Tuning a minibinder against a bacterial HIT domain protein

The most distinctive residue at this site is a leucine in a loop of the target, a HIT domain-containing protein from a Gammaproteobacteria bacterium. It lies just past the end of a helix, among backbone groups available for hydrogen bonding. The binder is an 86-residue minibinder. All structures and changes in binding described here are computed, and none is measured.

Target sequence: MEFQLDSRLKDDTFFIGDLPLSKVLLMNIANFPWIILVPRINDVSEIFDLNIEHQQKYFEECNFLLKGMSELYLSNKMNIATLGNIVPQLHTHIIVRFTHDDAWPSPVWSHSENNQYNPEEAKLQIDKIGKLLDHYV

Starting binder: MRLKEIFDLDDKIFLVFDDGTAIVLDKSGKELVRMKATQTELLPGIYMFKNEETGYALFLNPEGGQVQAYPPEEAARAERRLRRSQ

Computed backbone of the complex, before any changes:
């Protein structure tokens, strides 16, 4: 009944805020501006487990974040991925990419020397992304 | 030339001068980029500082705490994307 975020997602991230369907989390990897979107629906592991209305809403939220994060960070590219090989609860990665970032041109998962945020760095990103969420209509 | 504006960004300091000079520093004060540029607001609060001779550009979003330097082809692509975002 109450939505339960998988503890591994919770432990690896900071909470940013909510969109109408989903929680928005900041991945605790400072090397890339990297957020995770999690629809607040229990027992969903795949996009096709969502009903059609929820699939449409999820895509709208993903696209809002893709565009907003790209403008916020002035990205070269955006990456979007739904994997789930370790944490089966449905979640989608939205990652800002620069041609100078630590993994370019490879996916961020190819880079193994990642740094965690210090508290001030994390707060800065949470606050600016949180303000972006306030513009969702 | 006189300093017109300072932007204290996430990991950079961006300086704009009244003669069109734009300078990007790291937080230690090391100069990373210097150019003469024409400033354009592409979207509310998002600015491009372009050297018209070379086509290199600096893109600035103060709300995002970001400045990004793009060589000519990447700068042209970024400009087109941002203009279409309206």
């Amino acid at each position: 009944m109450e939505f339960q975020l998988d503890s591994r997602l919770k432990d690896d991230t900071f909470f940013i805020g909510d969109l109408p369907l989903s929680k928005v989390l900041l991945m605790n990897i400072a090397n890339f501006p990297w957020i995770i979107l999690v629809p607040r629906i229990n027992d969903v592991s795949e996009i096709f487990d969502l009903n059609i209305e929820h699939q449409q809403k999820y895509f709208e939220e993903c696209n809002f974040l893709l565009k907003g994060m790209s403008e916020l960070y002035l990205s070269n590219k955006m990456n979007i991925a739904t994997l789930g090989n370790i944490v089966p609860q449905l979640h989608t990665h939205i990652i800002v990419r620069f041609t100078h970032d630590d993994a370019w041109p490879s996916p961020v998962w190819s880079h193994s020397e990642n740094n965690q945020y210090n508290p001030e760095e994390a707060k800065l990103q949470i606050d600016k992304i949180g303000k972006l969420l306030d513009h969702y209509v | 030339m006189r300093l017109k504006e300072i932007f204290d960004l996430d990991d950079k300091i961006f300086l704009v001068f009244d003669d069109g000079t734009a300078i990007v520093l790291d937080k230690s004060g090391k100069e990373l980029v210097r150019m003469k540029a024409t400033q354009t607001e592409l979207l509310p609060g998002i600015y491009m500082f372009k050297n018209e001779e070379t086509g290199y550009a600096l893109f600035l979003n103060p709300e995002g705490g970001q400045v990004q330097a793009y060589p000519p082809e990447e700068a042209a692509r970024a400009e087109r994307r941002l203009r279409r975002s309206q």

At the start, the binder's Phe59, Asn61, Gln66 and Gln68, on neighbouring strands, all lie against that leucine, the target's Leu74. Each trial makes a replacement in the binder and is compared with the baseline, meaning the best design so far.

The first trial is F59S, and the predicted outcome is a large loss of affinity. The binder's Phe59 rests its ring on the target's Leu74, whereas the serine variant yields no reliable model of the complex. Serine is small and polar, so it plausibly removes nonpolar surface that supports the interface or the binder's own fold. Phe59 stays.

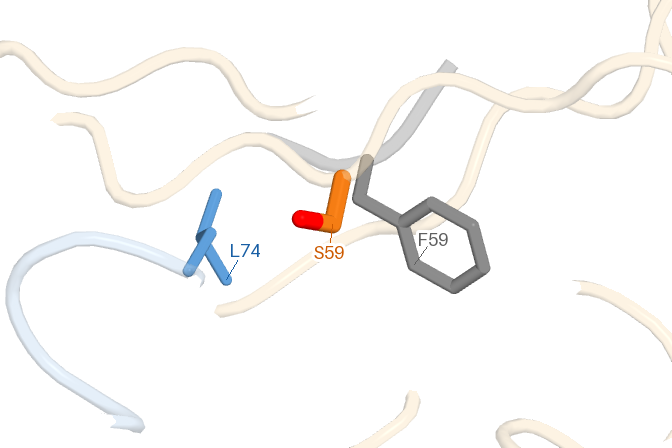
F59S overlaid on the baseline pose near the target's Leu74, with the old side chain gray, the new one orange and target residues blue. Each close-up shows one of several predicted models, with close polar atoms joined by dashes; a bond that most other predictions lack is treated as absent in the text.

Binding-wise, the Q66I variant is predicted to be impaired. The binder's Gln66 lies against the target's Tyr73 and Leu74, and isoleucine touches the same residues, so the contacts don't explain the drop. Hydrophobic neighbours evidently do not guarantee that a more hydrophobic side chain will help. The baseline keeps its glutamine.

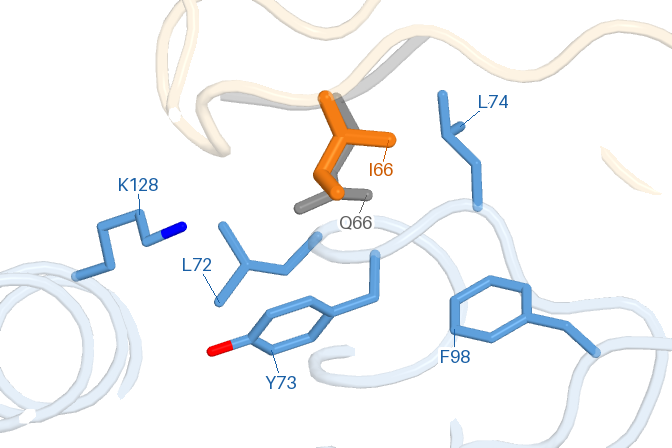
Q66I with the target's Leu72, Tyr73, Leu74, Phe98 and Lys128.

With F59Y, computed affinity is severely compromised. Tyrosine adds only a hydroxyl to the ring that meets the target's Leu74, yet the complex can no longer be modelled with confidence. Since serine also fails, ring size alone cannot be the requirement. My inference is that this position tolerates a polar group poorly, and Phe59 is retained.

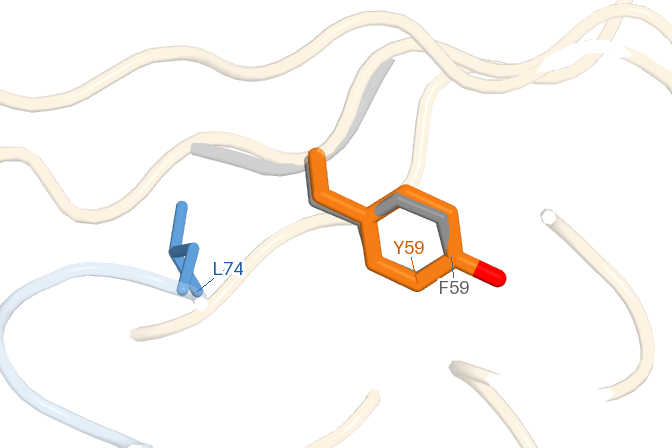
F59Y beside the target's Leu74.

R81K appears, in the prediction, to have no real effect on binding. From the binder's helix, Arg81 hydrogen bonds to the backbone of the target's Ser75 and Asn76. Lysine preserves those bonds and adds others to the target's Ser70 and Ser75, while the binder's Glu74 picks up one to the target's Thr99. Either long, positive side chain seems able to serve this backbone, and the extra bonds bring no clear benefit. Arg81 remains.

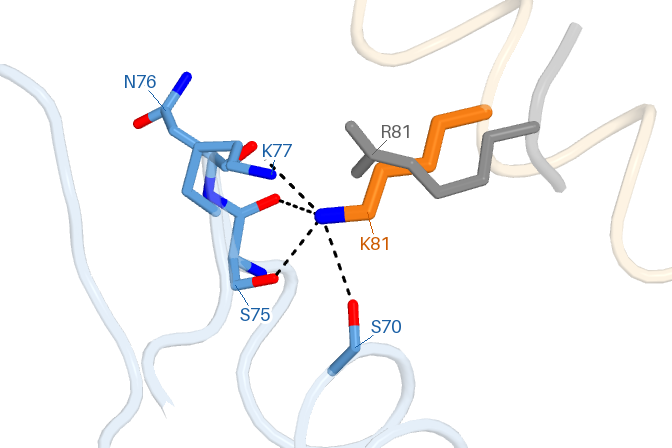
R81K with the target's Ser70, Ser75, Asn76 and Lys77.

The Q66R variant's modelled affinity is lower than the baseline's. Arginine still lies against the target's Tyr73 and Leu74, so again the contacts offer no explanation. With a branched hydrophobe and a long cation both doing worse, the neutral, unbranched glutamine may simply fit best, and it stays.

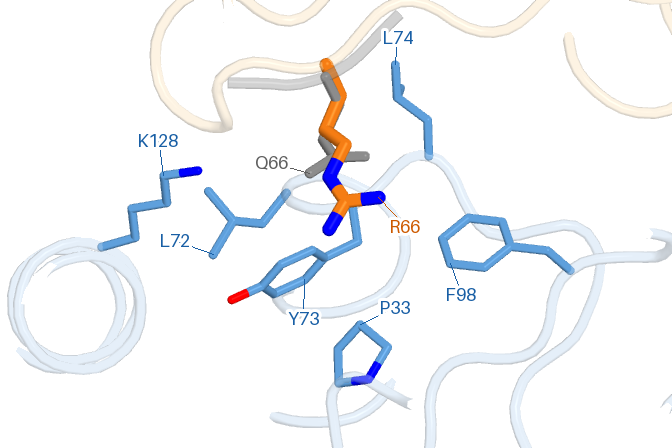
Q66R among the target's Pro33, Leu72, Tyr73, Leu74, Phe98 and Lys128.

The model suggests that L60F leaves recognition of the target about as it was. The binder's Leu60 only grazes the target's Leu74, and phenylalanine does no more. Adjacent side chains on a strand point in opposite directions, so this one probably faces away from the surface that Phe59 and Asn61 present. The replacement is not kept.

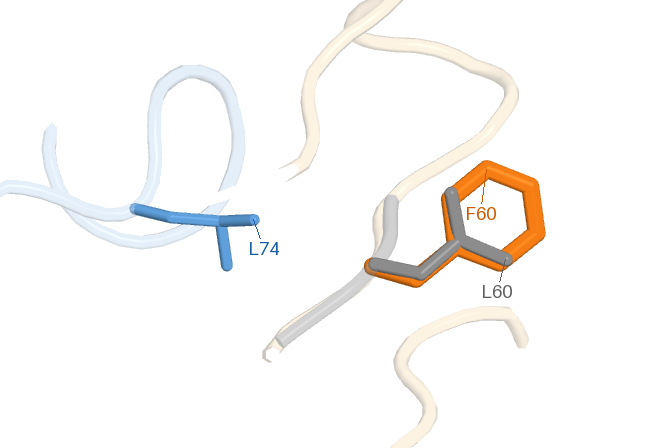
L60F near the target's Leu74.

For I46Y, the predicted outcome is a loss of affinity. The binder's Ile46, on another strand, sits against the target's Glu71. Tyrosine keeps that contact and reaches the target's Leu74 too, but the binder's Asn61 loses its hydrogen bond to the Glu71 backbone. The larger ring seems to gain packing at the expense of a more useful polar contact, so Ile46 stays.

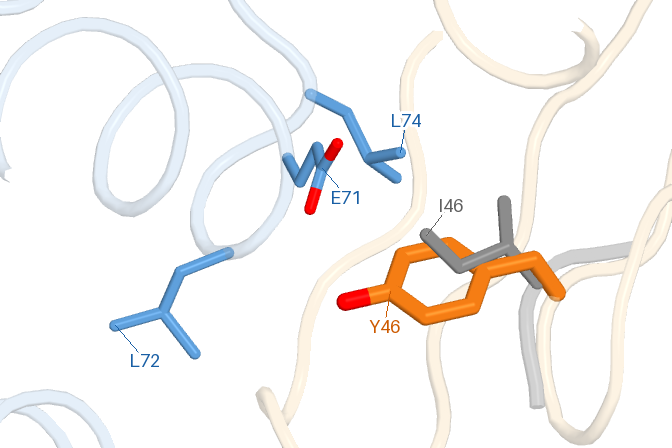
I46Y with the target's Glu71, Leu72 and Leu74.

In predicted binding, the Q68L variant is badly impaired. The binder's Gln68 packs against the target's Leu74 and Phe98 and hydrogen bonds to its His100. With leucine, no dependable binding arrangement emerges. Leucine could offer packing but has no polar tip for the histidine, which is a likely reason. Gln68 is retained.

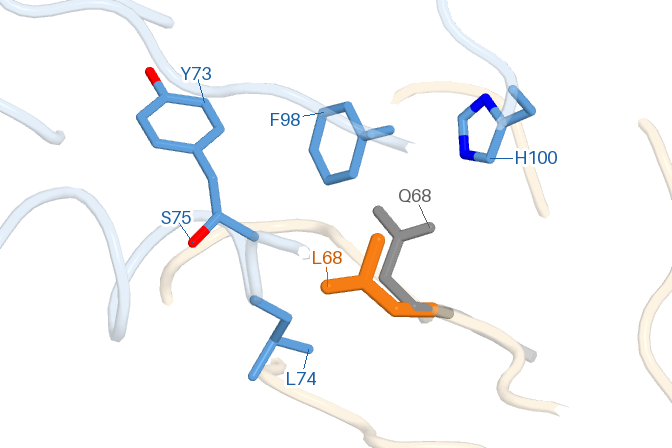
Q68L overlaid on the baseline pose, with the target's Tyr73, Leu74, Ser75, Phe98 and His100.

With G64A, computed affinity is compromised. Gly64, in a binder loop, hydrogen bonds through its backbone to the target's Lys128. Alanine keeps that bond and adds contact with the target's Leu72, but the binder's Gln66 comes away from Leu74. Even a methyl group may nudge the loop out of place, or the turn may need a backbone shape that comes easily only to glycine. The glycine stays.

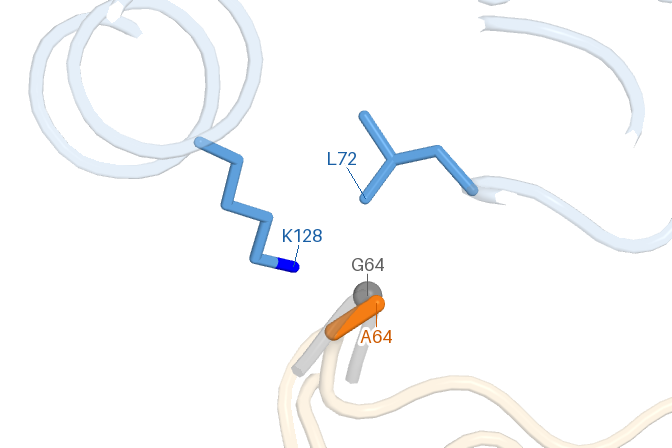
G64A with the target's Leu72 and Lys128.

Q68F appears, in the prediction, to impair binding severely. In place of glutamine's contacts with the target's Leu74, Phe98 and His100, there is no trustworthy complex to inspect. An aromatic ring might look a good partner for Phe98, but like leucine it cannot supply the hydrogen bond to His100, and it is bulkier as well. The baseline is unchanged.

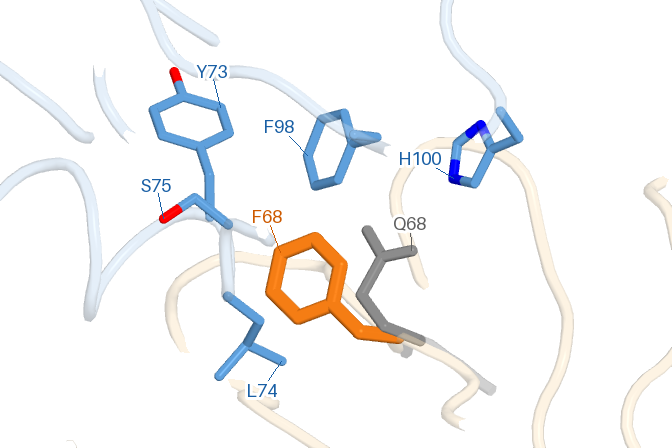
Q68F overlaid on the baseline pose, with the target's Tyr73, Leu74, Ser75, Phe98 and His100.

The G64K variant's modelled affinity is far lower than the baseline's. Where glycine bonds through its backbone to the target's Lys128, lysine leaves the binder without a convincing placement. Together with the alanine result, this suggests a loop with little tolerance for any side chain, and a positive charge near Lys128 could make matters worse. Gly64 stays.

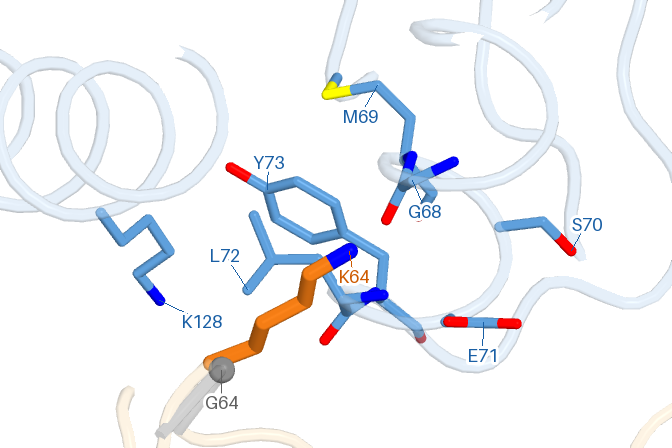
G64K overlaid on the baseline pose, with the target's Gly68 through Tyr73 and Lys128.

The model suggests that A78M enhances recognition of the target. Ala78, on the binder's helix, makes no consistent contact, while the longer methionine reaches the target's Leu74. The binder's Gln66 loses its own contact with that leucine, but the flexible, nonpolar methionine plausibly more than compensates. A78M joins the baseline.

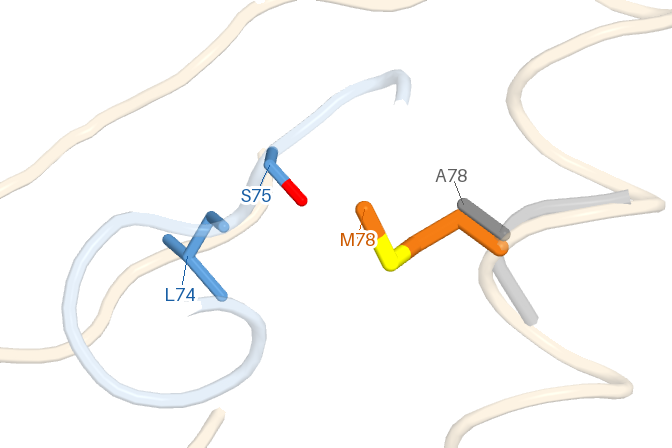
A78M with the target's Leu74 and Ser75.

For Y70Q, made on top of A78M, the predicted outcome is a gain of affinity. In this baseline the binder's Tyr70 lies against the target's Asn76 and hydrogen bonds to the backbone of Leu74 and Asn76. Glutamine trades all that for a hydrogen bond to Asn76. Elsewhere, the binder's Asn61 gains a bond to the target's Leu72 backbone and Gln66 returns to Leu74, while Phe59 and Met78 lose contact with it. The slimmer side chain may let the binder settle differently, although the gain can't be pinned on any single contact. Y70Q is carried forward.

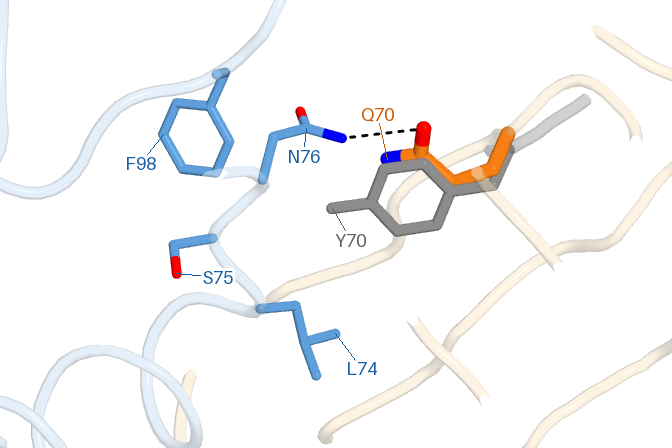
Y70Q with the target's Leu74, Ser75, Asn76 and Phe98.

Binding-wise, the Q68E variant is predicted to be essentially unchanged. Glutamate has nearly the same shape as glutamine, and it keeps both the packing on the target's Leu74 and Phe98 and the hydrogen bond to His100. Set beside the leucine and phenylalanine results, this points to a need for a polar tip at the right reach, charged or not. Gln68 stays.

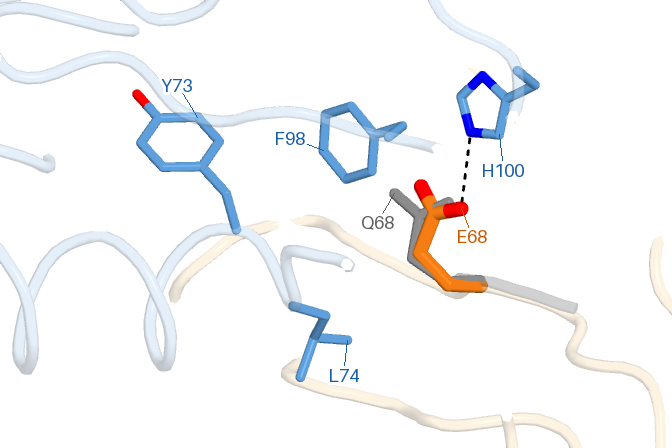
Q68E with the target's Tyr73, Leu74, Phe98 and His100.

With N61Y, computed affinity is heavily compromised. The binder's Asn61 hydrogen bonds to the backbone of the target's Glu71 and Leu72 and touches Leu74. Tyrosine packs against all of these but makes none of the bonds, and the binder's Ile46 loses contact with Glu71. Backbone carbonyls at the end of a helix are natural partners for a small amide, and covering them with a ring probably leaves them unsatisfied. Asn61 is retained.

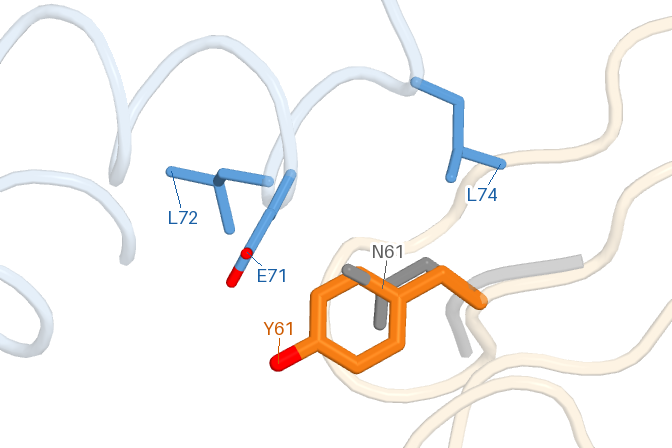
N61Y with the target's Glu71, Leu72 and Leu74.

K27R appears, in the prediction, to make no real difference to binding. Position 27 is in a binder loop where neither lysine nor arginine makes lasting contact with the target, and the charge is conserved. It is not kept.

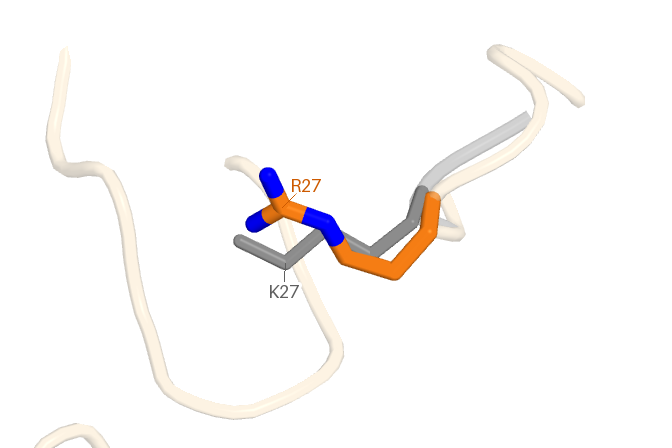
K27R, with no target residue near enough to be drawn.

The best design overall is A78M+Y70Q. It is predicted to bind far better than the starting binder, and its interface is modelled with confidence.

Final binder: MRLKEIFDLDDKIFLVFDDGTAIVLDKSGKELVRMKATQTELLPGIYMFKNEETGYALFLNPEGGQVQAQPPEEAARMERRLRRSQ

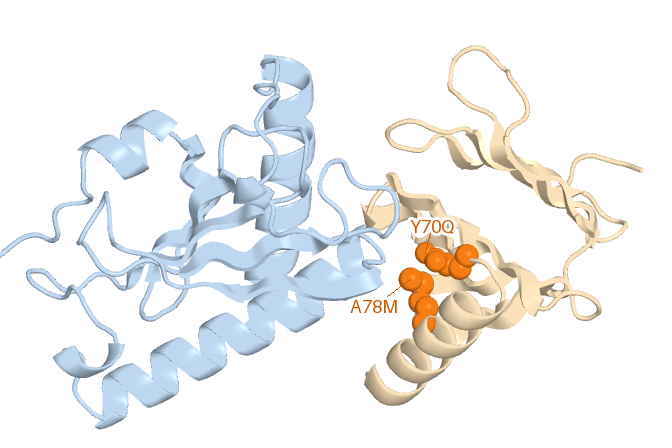
The final complex, target pale blue and binder pale orange, with the A78M and Y70Q side chains as orange spheres.

For this target, the predictions favor a binder that surrounds Leu74 with side chains that both pack and hydrogen bond. On the binder's strands, that means asparagine at 61 for the backbone of the target's Glu71 and Leu72, glutamine at 66 against Tyr73 and Leu74, glutamine or glutamate at 68 for Phe98 and His100, and glutamine rather than tyrosine at 70 for Asn76. Phenylalanine at 59 and methionine at 78 are also favored, though neither retains its Leu74 contact in the final model.

Around the edge, the predictions favor isoleucine at binder position 46 against the target's Glu71, glycine at 64 next to Lys128, and arginine or lysine at 81 for the Ser75 and Asn76 backbone. In the final model, the binder's Asp10 also forms a salt bridge with Lys128 and a hydrogen bond to Gln125, and its Leu43 and Ser85 meet Glu71, but none of these is varied in a trial. The things to avoid in the binder are tyrosine at 46 or 61, a hydroxyl-bearing residue at 59, added bulk at 64, isoleucine or arginine at 66, and a purely hydrophobic side chain at 68.